Substitutions in an antibody Fv against a plant U-box protein

The starting design is an antibody Fv with no dependable predicted position on its target, a U-box domain-containing protein from Pentapetalae. Every structure described here, like every gain or loss in binding, is a computational estimate and not a measurement.

Target sequence: MDDIEVPTYFICPISLQIMKDPVTAATGITYDRESIEHWLLTCKNTTCPVTQQPLPPDSDLTPNHTLRRLIQAWCIDNASLGVDRIPIDPETFPRQIPFL

Starting design: VH: EVQLQESGPSLVKPSQTLSLTCSVTGDSISFIGWSWIRKFPGNKLEYMGYINSSGDTKYHPSLKSRISITRDTSKNQHYLQLSSVTTEDTATYYCANSIMTYWGEGTLVTVSA VL: DIVLTQSPATLSVTPGDSVSLSCRASQSIGDYLHWYQQKSHESPRLLIKYTDELQSGIPSRFSGSGSGTDFTLSINSVETEDFGMYFCQQTASRRWTFGGGTKLEIK

Structure prediction before any mutation:
């Protein structure tokens, strides 16, 4: 299978995976929540991985709901190429019927 | 502090497989992507490819038929294999983290008969 | 593949001079352009991410600018420790590529 053309802005700079829960750090850089939380809390780093500017361990990680929806739409459109879905935002799509 | 160290043979014969190991200390490799880069004589850099945190790989198209990047998260190591080498594969090989802030010291691999 | 063309290939300067290094992309890469320094016998060092985001610990005499296809690394008042190779890199496509490099050397 040829490489799937994934928009670069859907890829977490840390994990190099499509982001499942994109969050924006105080430095303006968007990461997958799991990756940036591991970086800050588990590894006890105090800097933004991309900019290396200070980033407090408990700093606000602002959900990027628009990007999440764009990634979800892209993943759905590309499911036939082996792209996995990302979790549905519970606040936007209440779980009344299983999505998968 | 995260530290990376490349290891492997410094001399490889043509047609053989070049095999290198990147050993990582100071963090687990299962949570971040990792890259291999090489520098040719003449100071040209080539990005060879990466392995992401789930184990999926992406390779430079010119290398795709000959390259394999793998990892062993239990040993905190990732590996480069480049098959069917020629003298044109002589280079200094580096491993680096996905955000390119930590690089190994590099290891020179010479391909000659 | 996205080709990055760096110019000049060699730039000879006296410490204290201000310089600009060019990187041009074969197609628009937005702001996904990064700069590295590599001194003799050292590994590359990341200077700037995303065109103009100066990395922590990098002196403020370094700056980046540009967009689309034309990018510049500027060094205001070159110091002796700045001599070496400078490379640009793009990550706009997942097939990341480097430029051919600019050697900054003492005149």
């Amino acid at each position: 299978m040829d490489d799937i053309e994934v928009p670069t802005y859907f890829i977490c700079p840390i994990s190099l995976q499509i982001m499942k829960d994109p969050v924006t750090a105080a430095t303006g850089i968007t990461y997958d929540r799991e990756s940036i939380e591991h970086w800050l809390l588990t590894c006890k780093n105090t800097t933004c991985p991309v900019t290396q500017q200070p980033l407090p361990p408990d700093s606000d990680l602002t959900p990027n709901h628009t990007l999440r929806r764009l990634i979800q739409a892209w993943c759905i459109d590309n499911a036939s190429l082996g792209v996995d879905r990302i979790p549905i935002d519970p606040e936007t799509f209440p779980r009344q019927i299983p999505f998968l | 502090e995260v530290q990376l160290q490349e290891s492997g043979p410094s001399l490889v014969k043509p047609s053989q497989t070049l095999s290198l190991t990147c050993s990582v200390t100071g963090d687990s490799i299962s949570f971040i992507g990792w890259s291999w880069i090489r520098k040719f004589p003449g100071n040209k850099l080539e990005y060879m490819g990466y392995i992401n945190s789930s184990g999926d790989t992406k390779y430079h198209p010119s290398l795709k038929s000959r390259i394999s990047i793998t990892r062993d998260t239990s040993k905190n190591q990732h590996y480069l294999q480049l098959s069917s080498v020629t003298t044109e594969d002589t280079a200094t090989y580096y491993c680096a983290n996905s955000i390119m802030t930590y690089w190994g010291e590099g290891t020179l691999v010479t391909v000659s008969a | 593949d996205i080709v990055l063309t760096q110019s000049p290939a060699t730039l000879s300067v006296t410490p204290g001079d201000s310089v600009s290094l060019s990187c041009r992309a074969s197609q628009s890469i937005g702001d996904y352009l990064h700069w590295y320094q590599q001194k003799s016998h050292e590994s590359p060092r990341l200077l700037i991410k995303y065109t103009d985001e100066l990395q922590s610990g990098i002196p403020s005499r370094f700056s980046g600018s540009g967009s689309g296809t034309d990018f510049t690394l500027s060094i205001n008042s070159v110091e002796t420790e700045d001599f070496g190779m400078y490379f640009c890199q793009q990550t706009a496509s997942r097939r990341w590529t480097f430029g051919g490099g600019t050697k900054l050397e003492i005149k």

Binder residues are labelled VH or VL and numbered sequentially along each chain. Each candidate is compared with the parent sequence, the best design up to that point, and its substitutions carry forward only if it improves on that parent.

For VH G33E with VH S98W, the prediction is weaker binding than the parent sequence. Both put larger side chains at small positions, in CDR-H1 and CDR-H3. Neither design docks reliably, so contacts cannot explain the difference.

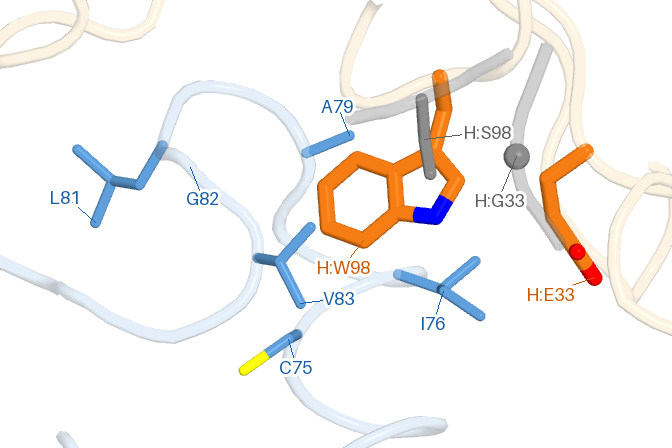
VH S98W and G33E near target I76, A79 and L81, with the old binder laid onto the new pose, old side chains gray, new ones orange and target residues blue. The close-ups each come from a single predicted structure, whose polar contacts are dashed; the discussion ignores those that don't recur across predictions.

The bottom line on VH D27P and S98T with VL S56A and R95V is poorer predicted binding. The substitutions remove charges from CDR-H1 and CDR-L3, but the binder's placement remains uncertain, and so does the cause.

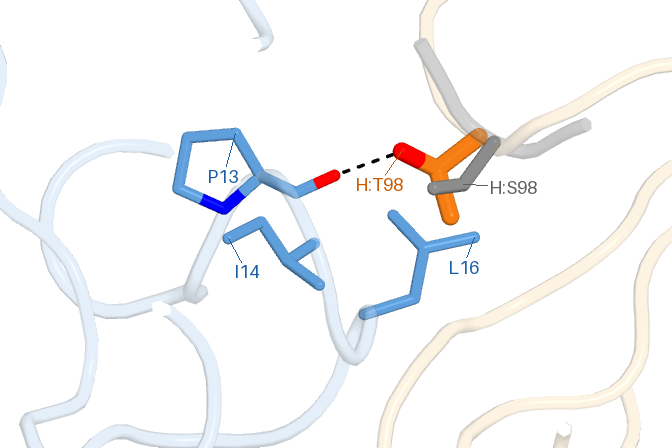
VH S98T with target P13, I14 and L16.

The candidate carrying VH F31G, I32F and I99V with VL Y32F is predicted to be far better able to bind the target. A defined pose now emerges. VH F32 sits against target I14, H38, W39 and C43, while VH G31 only grazes target I14, S15 and S35. VH V99 meets target P13 and P49, and VL F32 lies against target T8 and Y9.

Shifting the aromatic ring one place along CDR-H1 may let it reach a largely nonpolar patch, although no substitution can be credited alone. This candidate becomes the parent sequence.

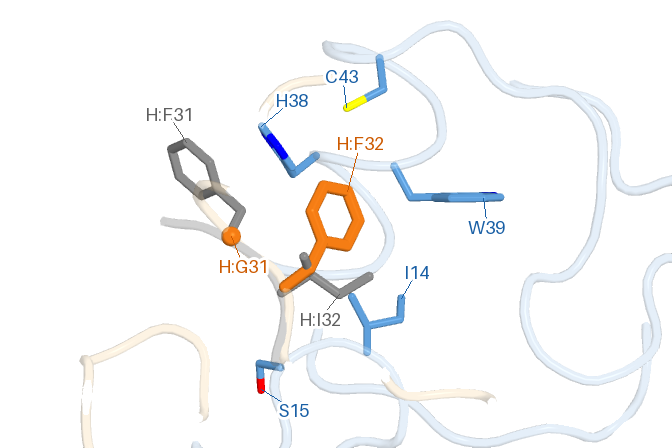
VH I32F and F31G with target I14, S15, H38, W39 and C43.

Following VH F32S, S53N and S98M with VL S93K, the modelled complex shows greatly impaired binding and loses its defined pose. In the parent, VH S53 hydrogen-bonds to target S15 and Q17, and VH S98 to the backbone of target P13 and I14, while VL S93 only brushes target E5. Enlarging the VH serines while removing the VH F32 ring probably disturbs the center of the interface.

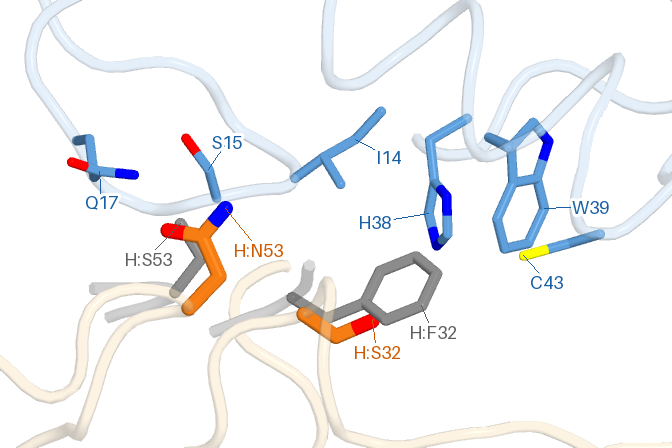
VH F32S and S53N, laid onto the parent's pose, with target I14, S15, Q17, H38 and W39.

For VH F32L with VL Y50I, binding is predicted to be much weaker than the parent's, and no reliable pose remains. Aliphatic side chains replace the rings that lay against the target W39 patch and against target I29 and V50, respectively. Hydrophobicity alone may be insufficient at one or both sites.

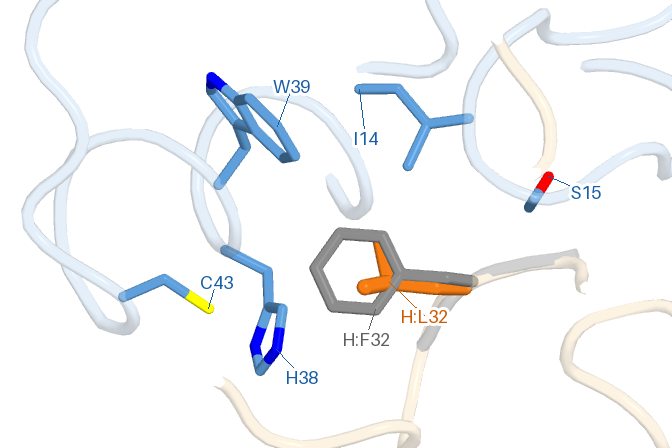
VH F32L with target I14, H38, W39 and C43.

The bottom line on VH G31S, S54N and S98A is far poorer predicted binding. VH S31 gains a hydrogen bond to target H38 and VH N54 rests against target Q17, but VH A98 lacks the hydroxyl that bonded to target P13 and I14. Elsewhere, VH S30 loses its backbone bond to target H38, VH N52 its bond to target L16, and VH F32 its contact with target C43. A new hydrogen bond can thus come with losses at unchanged neighbors.

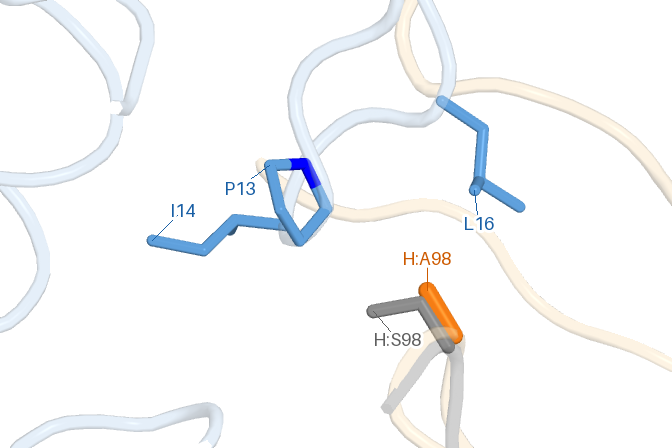
VH S98A with target P13, I14 and L16.

Combining VH S53L and S54K with VL Y50D is expected to leave the binder much less able to bind. Its position becomes uncertain. Leucine may crowd the close approach of VH S53 to target S15 and Q17, and aspartate brings charge to where VL Y50 met the nonpolar target I29 and V50.

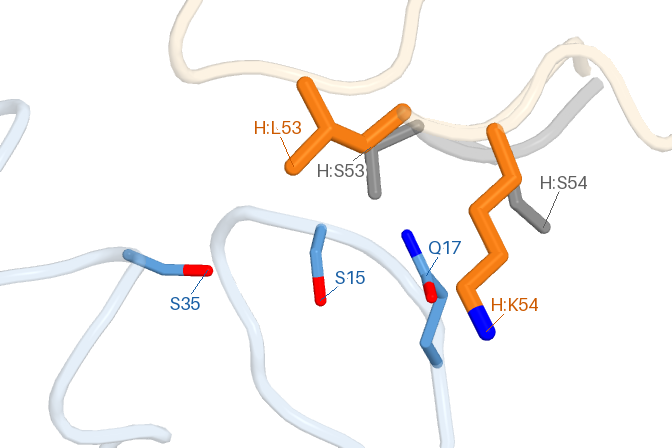
VH S53L and S54K with target S15, Q17 and S35.

Following VH F32L and S98T with VL Y50D, predicted binding falls sharply, again without a trustworthy pose. Threonine keeps a hydroxyl but adds a methyl group near the target backbone. Its effect cannot be separated from the loss of the rings at VH 32 and VL 50.

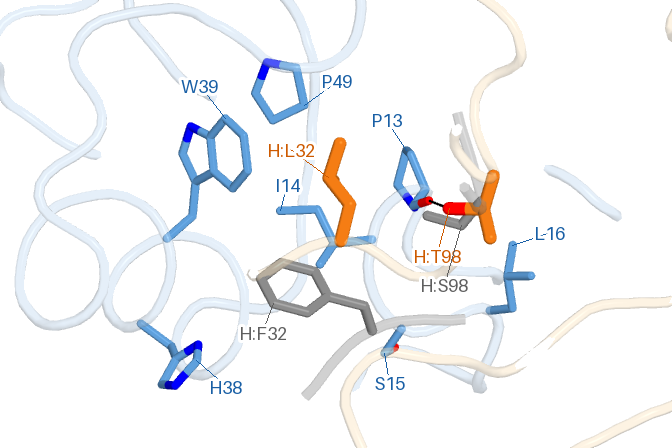
VH F32L and S98T with target P13, I14, L16, H38 and W39.

For VH D27N and S30R with VL Y50H and S56D, the computed call is weakened binding. VH N27, VH R30 and VL D56 preserve the contacts with target C43, H38 and Q52, respectively. VL H50, however, loses target I29 and only skims target V50, and VL Q55 no longer bonds to the target V50 backbone. This loosening of CDR-L2 is a plausible cause.

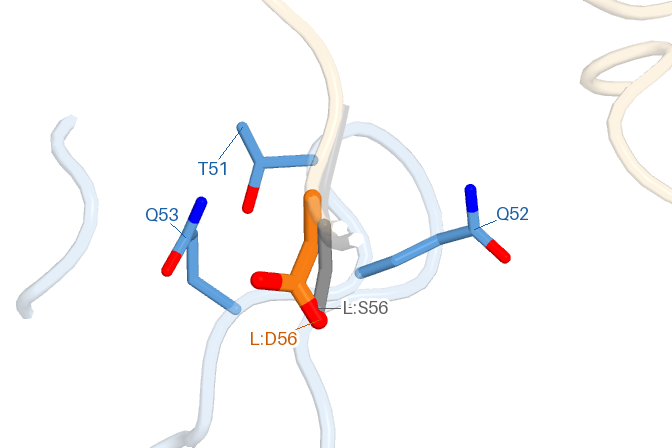
VL S56D with target T51, Q52 and Q53.

The bottom line on VH T101N with VL G30D is improved predicted binding. Where VH T101 leaned on target Q52, asparagine hydrogen-bonds to the backbone of target P49, a good match for its amide donor. VL D30 bonds to target Y9, where glycine had no steady contact, and VH V99 gains target V50. These additions apparently outweigh the bonds lost from VH N52 to target L16 and from VL Q55 to target Q52. Both substitutions enter the parent sequence.

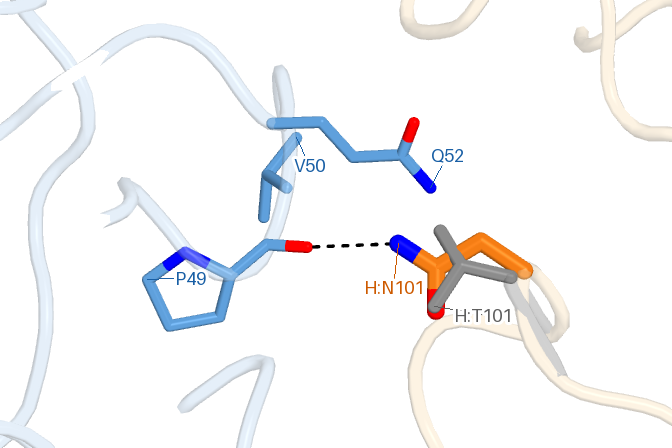
VH T101N with target P49, V50 and Q52.

The candidate with VH F32H, G33F and S98R plus VL Q55S is predicted to be far less able to bind, and it has no settled pose. In the parent, VH G33 bonds backbone to backbone with target I14, and VH S98 binds the same loop. Such a close approach probably leaves little room for phenylalanine or arginine. The other substitutions alter the ring against target W39 and the side chain bonded to target V50.

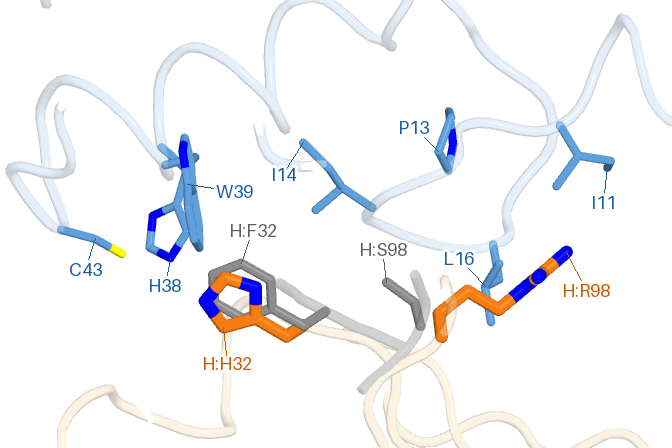
VH S98R and F32H, laid onto the parent's pose, with target P13, I14, L16, H38 and W39.

Following VH S53T and V99W with VL K49F and S93T, the modelled complex shows impaired binding. Locally the contacts look good: VH T53 keeps serine's interactions, VH W99 adds target I14, W39 and a bond to the target P49 backbone, VL F49 adds target T51, and VL T93 settles against target E5. Yet VH S30 loses its bond to target H38, and VL Y50 leaves target I29 and V50. The added bulk may displace these neighbors.

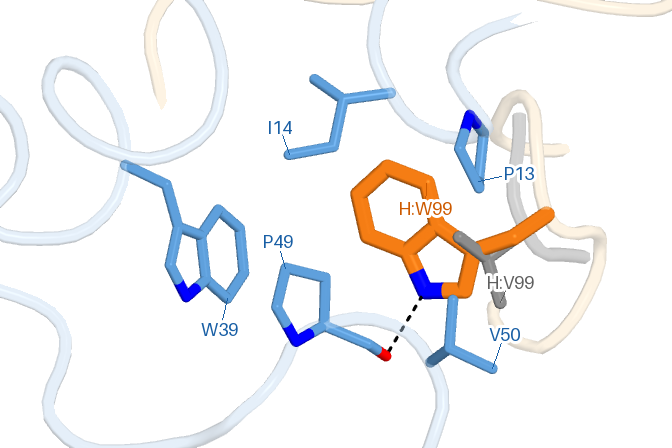
VH V99W with target P13, I14, W39, P49 and V50.

For VH S30Y, G33K and S53A with VL K49Y, predicted binding is greatly weakened and the pose becomes unreliable. The parent's VH residues here use their backbones to bond to target H38, I14 and S15. Side chains can still obstruct such bonds, and lysine in place of glycine is a likely suspect.

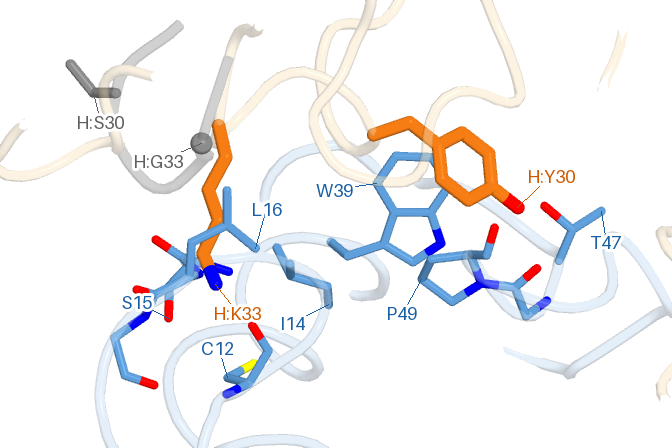
VH S30Y and G33K, laid onto the parent's pose, with target I14, S15, L16 and W39.

The bottom line on VH N52S and S98D with VL L54F and Q55Y is much poorer predicted binding, with no clear docking position. Aspartate at VH 98 would put a charge beside target L16 and could not donate hydrogen bonds as serine does. The packing of VH N52 against target L16 and Q17, and the bond from VL Q55 to target V50, may also suffer.

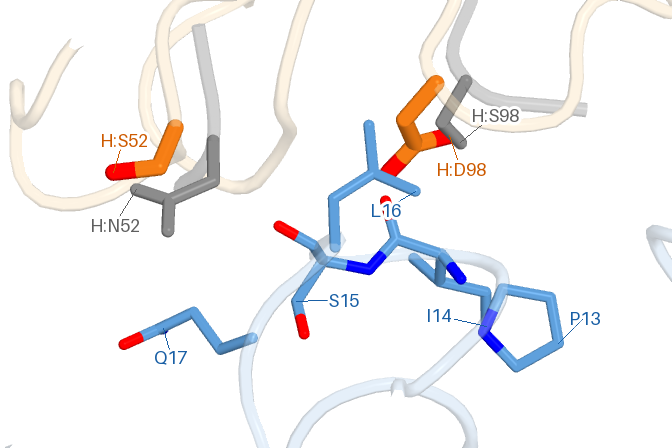
VH S98D and N52S, laid onto the parent's pose, with target P13, I14, L16 and Q17.

Pairing VH Y50I with VL Y50S is expected to leave the binder far less able to bind. In the parent, the VH tyrosine covers target L16 and the VL tyrosine covers target I29 and V50. The candidate cannot be placed with confidence, perhaps because smaller side chains leave these nonpolar surfaces exposed.

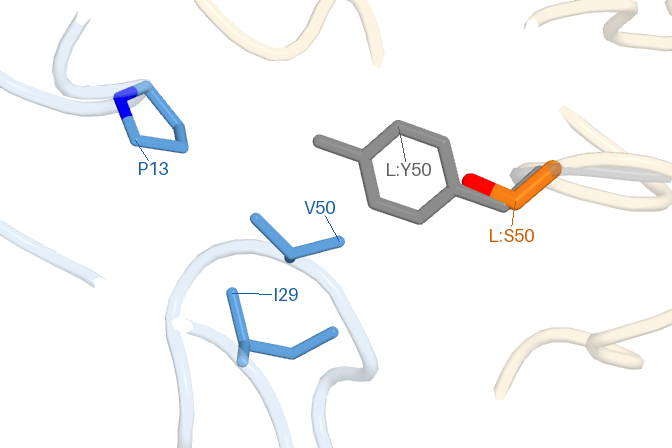
VL Y50S with target P13, I29 and V50.

Following VH S30H, Y50I and K58H, modelled binding is severely impaired and the pose is again uncertain. VH K58 has no steady contact in the parent, and VH S30 binds through its backbone. Losing the VH Y50 ring from target L16 is therefore the simplest explanation, though it is not tested alone.

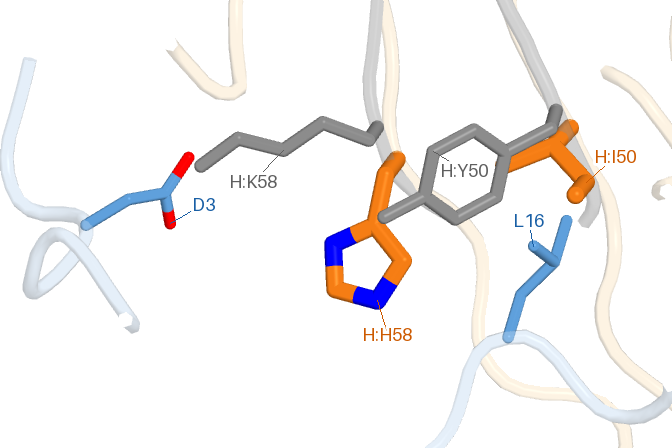
VH K58H and Y50I, laid onto the parent's pose, with target D3 and L16.

For VH G31S and G33A with VL R94L, the prediction is weakened binding. VH A33 keeps the backbone bond to target I14 and adds contact with target L16, but VL L94 loses arginine's bond to target I4 and most of its contact with target V6. VH F32 gains target P49 while leaving target H38 and C43, and VH S30 loses its bond to target H38. Similar CDR-H1 losses accompany the earlier VH G31S, suggesting that glycine helps this loop sit properly.

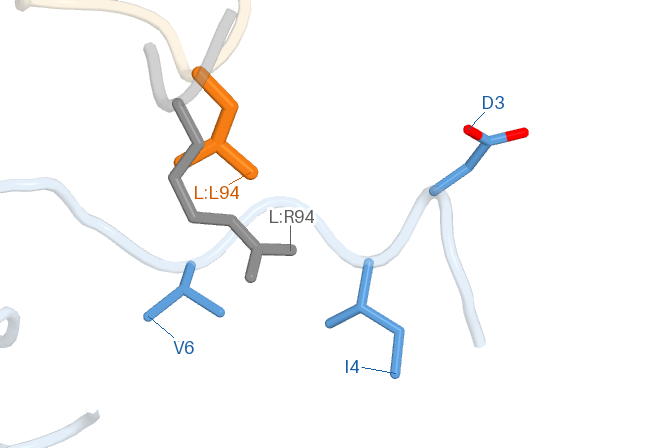
VL R94L with target D3, I4 and V6.

The bottom line on VH S98A with VL Q55L and T91D is improved predicted binding. VH A98 gives up serine's hydrogen bonds and nestles against target I14 and L16. VL L55 trades a bond to target V50 for packing against target T51, and VL D91 keeps the backbone bond to target T8.

Elsewhere, VH D27 gains a bond to target N45, VH N101 gains one to the target V50 backbone, and VL S56 reaches target Q53, while VL Y50 loses target V50 and VL R94 its bond to target I4. The VH S98 hydroxyl seems dispensable here, so the earlier decline with VH S98A may reflect its companion substitutions or its different parent. All three substitutions are kept.

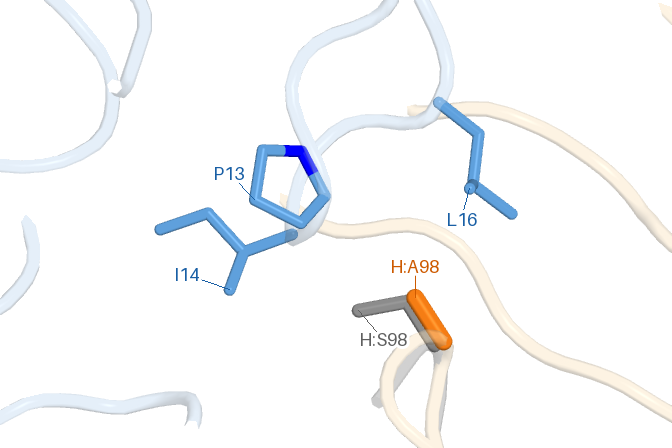
VH S98A with target P13, I14 and L16.

This candidate is the best overall, with a confidently modelled interface and far better predicted binding than the start. It carries VH F31G, I32F, S98A, I99V and T101N, and VL G30D, Y32F, Q55L and T91D.

Final design: VH: EVQLQESGPSLVKPSQTLSLTCSVTGDSISGFGWSWIRKFPGNKLEYMGYINSSGDTKYHPSLKSRISITRDTSKNQHYLQLSSVTTEDTATYYCANAVMNYWGEGTLVTVSA VL: DIVLTQSPATLSVTPGDSVSLSCRASQSIDDFLHWYQQKSHESPRLLIKYTDELLSGIPSRFSGSGSGTDFTLSINSVETEDFGMYFCQQDASRRWTFGGGTKLEIK

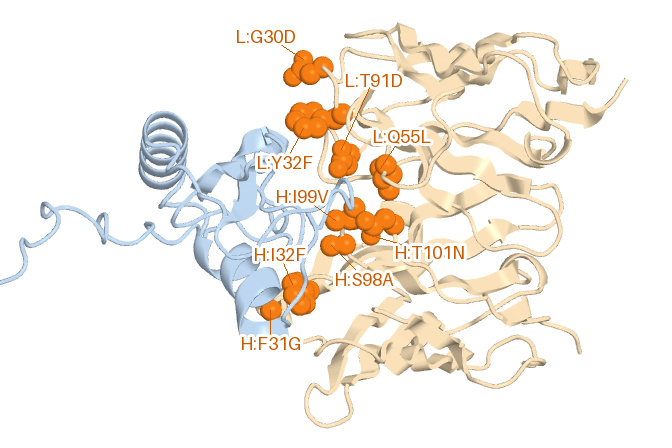
The whole final complex, with the target pale blue, the binder pale orange and side chains that differ from the start as orange spheres.

Because substitutions come in groups, the preferences at each position are inferences. The predictions favor an aromatic ring at VH 32 against target I14, H38, W39 and C43, flanked by glycines at VH 31 and 33. They favor small residues close to the target loop from P13 to Q17: serine at VH 53, and alanine or serine at VH 98. VH Y50 and VL W96 cover target L16, VL Y50 covers target I29, and a compact valine at VH 99 meets target V50.

Around this core, the predictions favor an amide at VH 101 for the backbone of target P49 and V50, leucine at VL 55 against target T51, and phenylalanine at VL 32 with a hydrogen-bond acceptor at VL 30 for target Y9. VH K58 adds a salt bridge to target D3. The predictions disfavor large or charged residues at VH 33 and 98, removing the rings at VH 32, VH 50 or VL 50, and added bulk that gains local contacts at its neighbors' expense.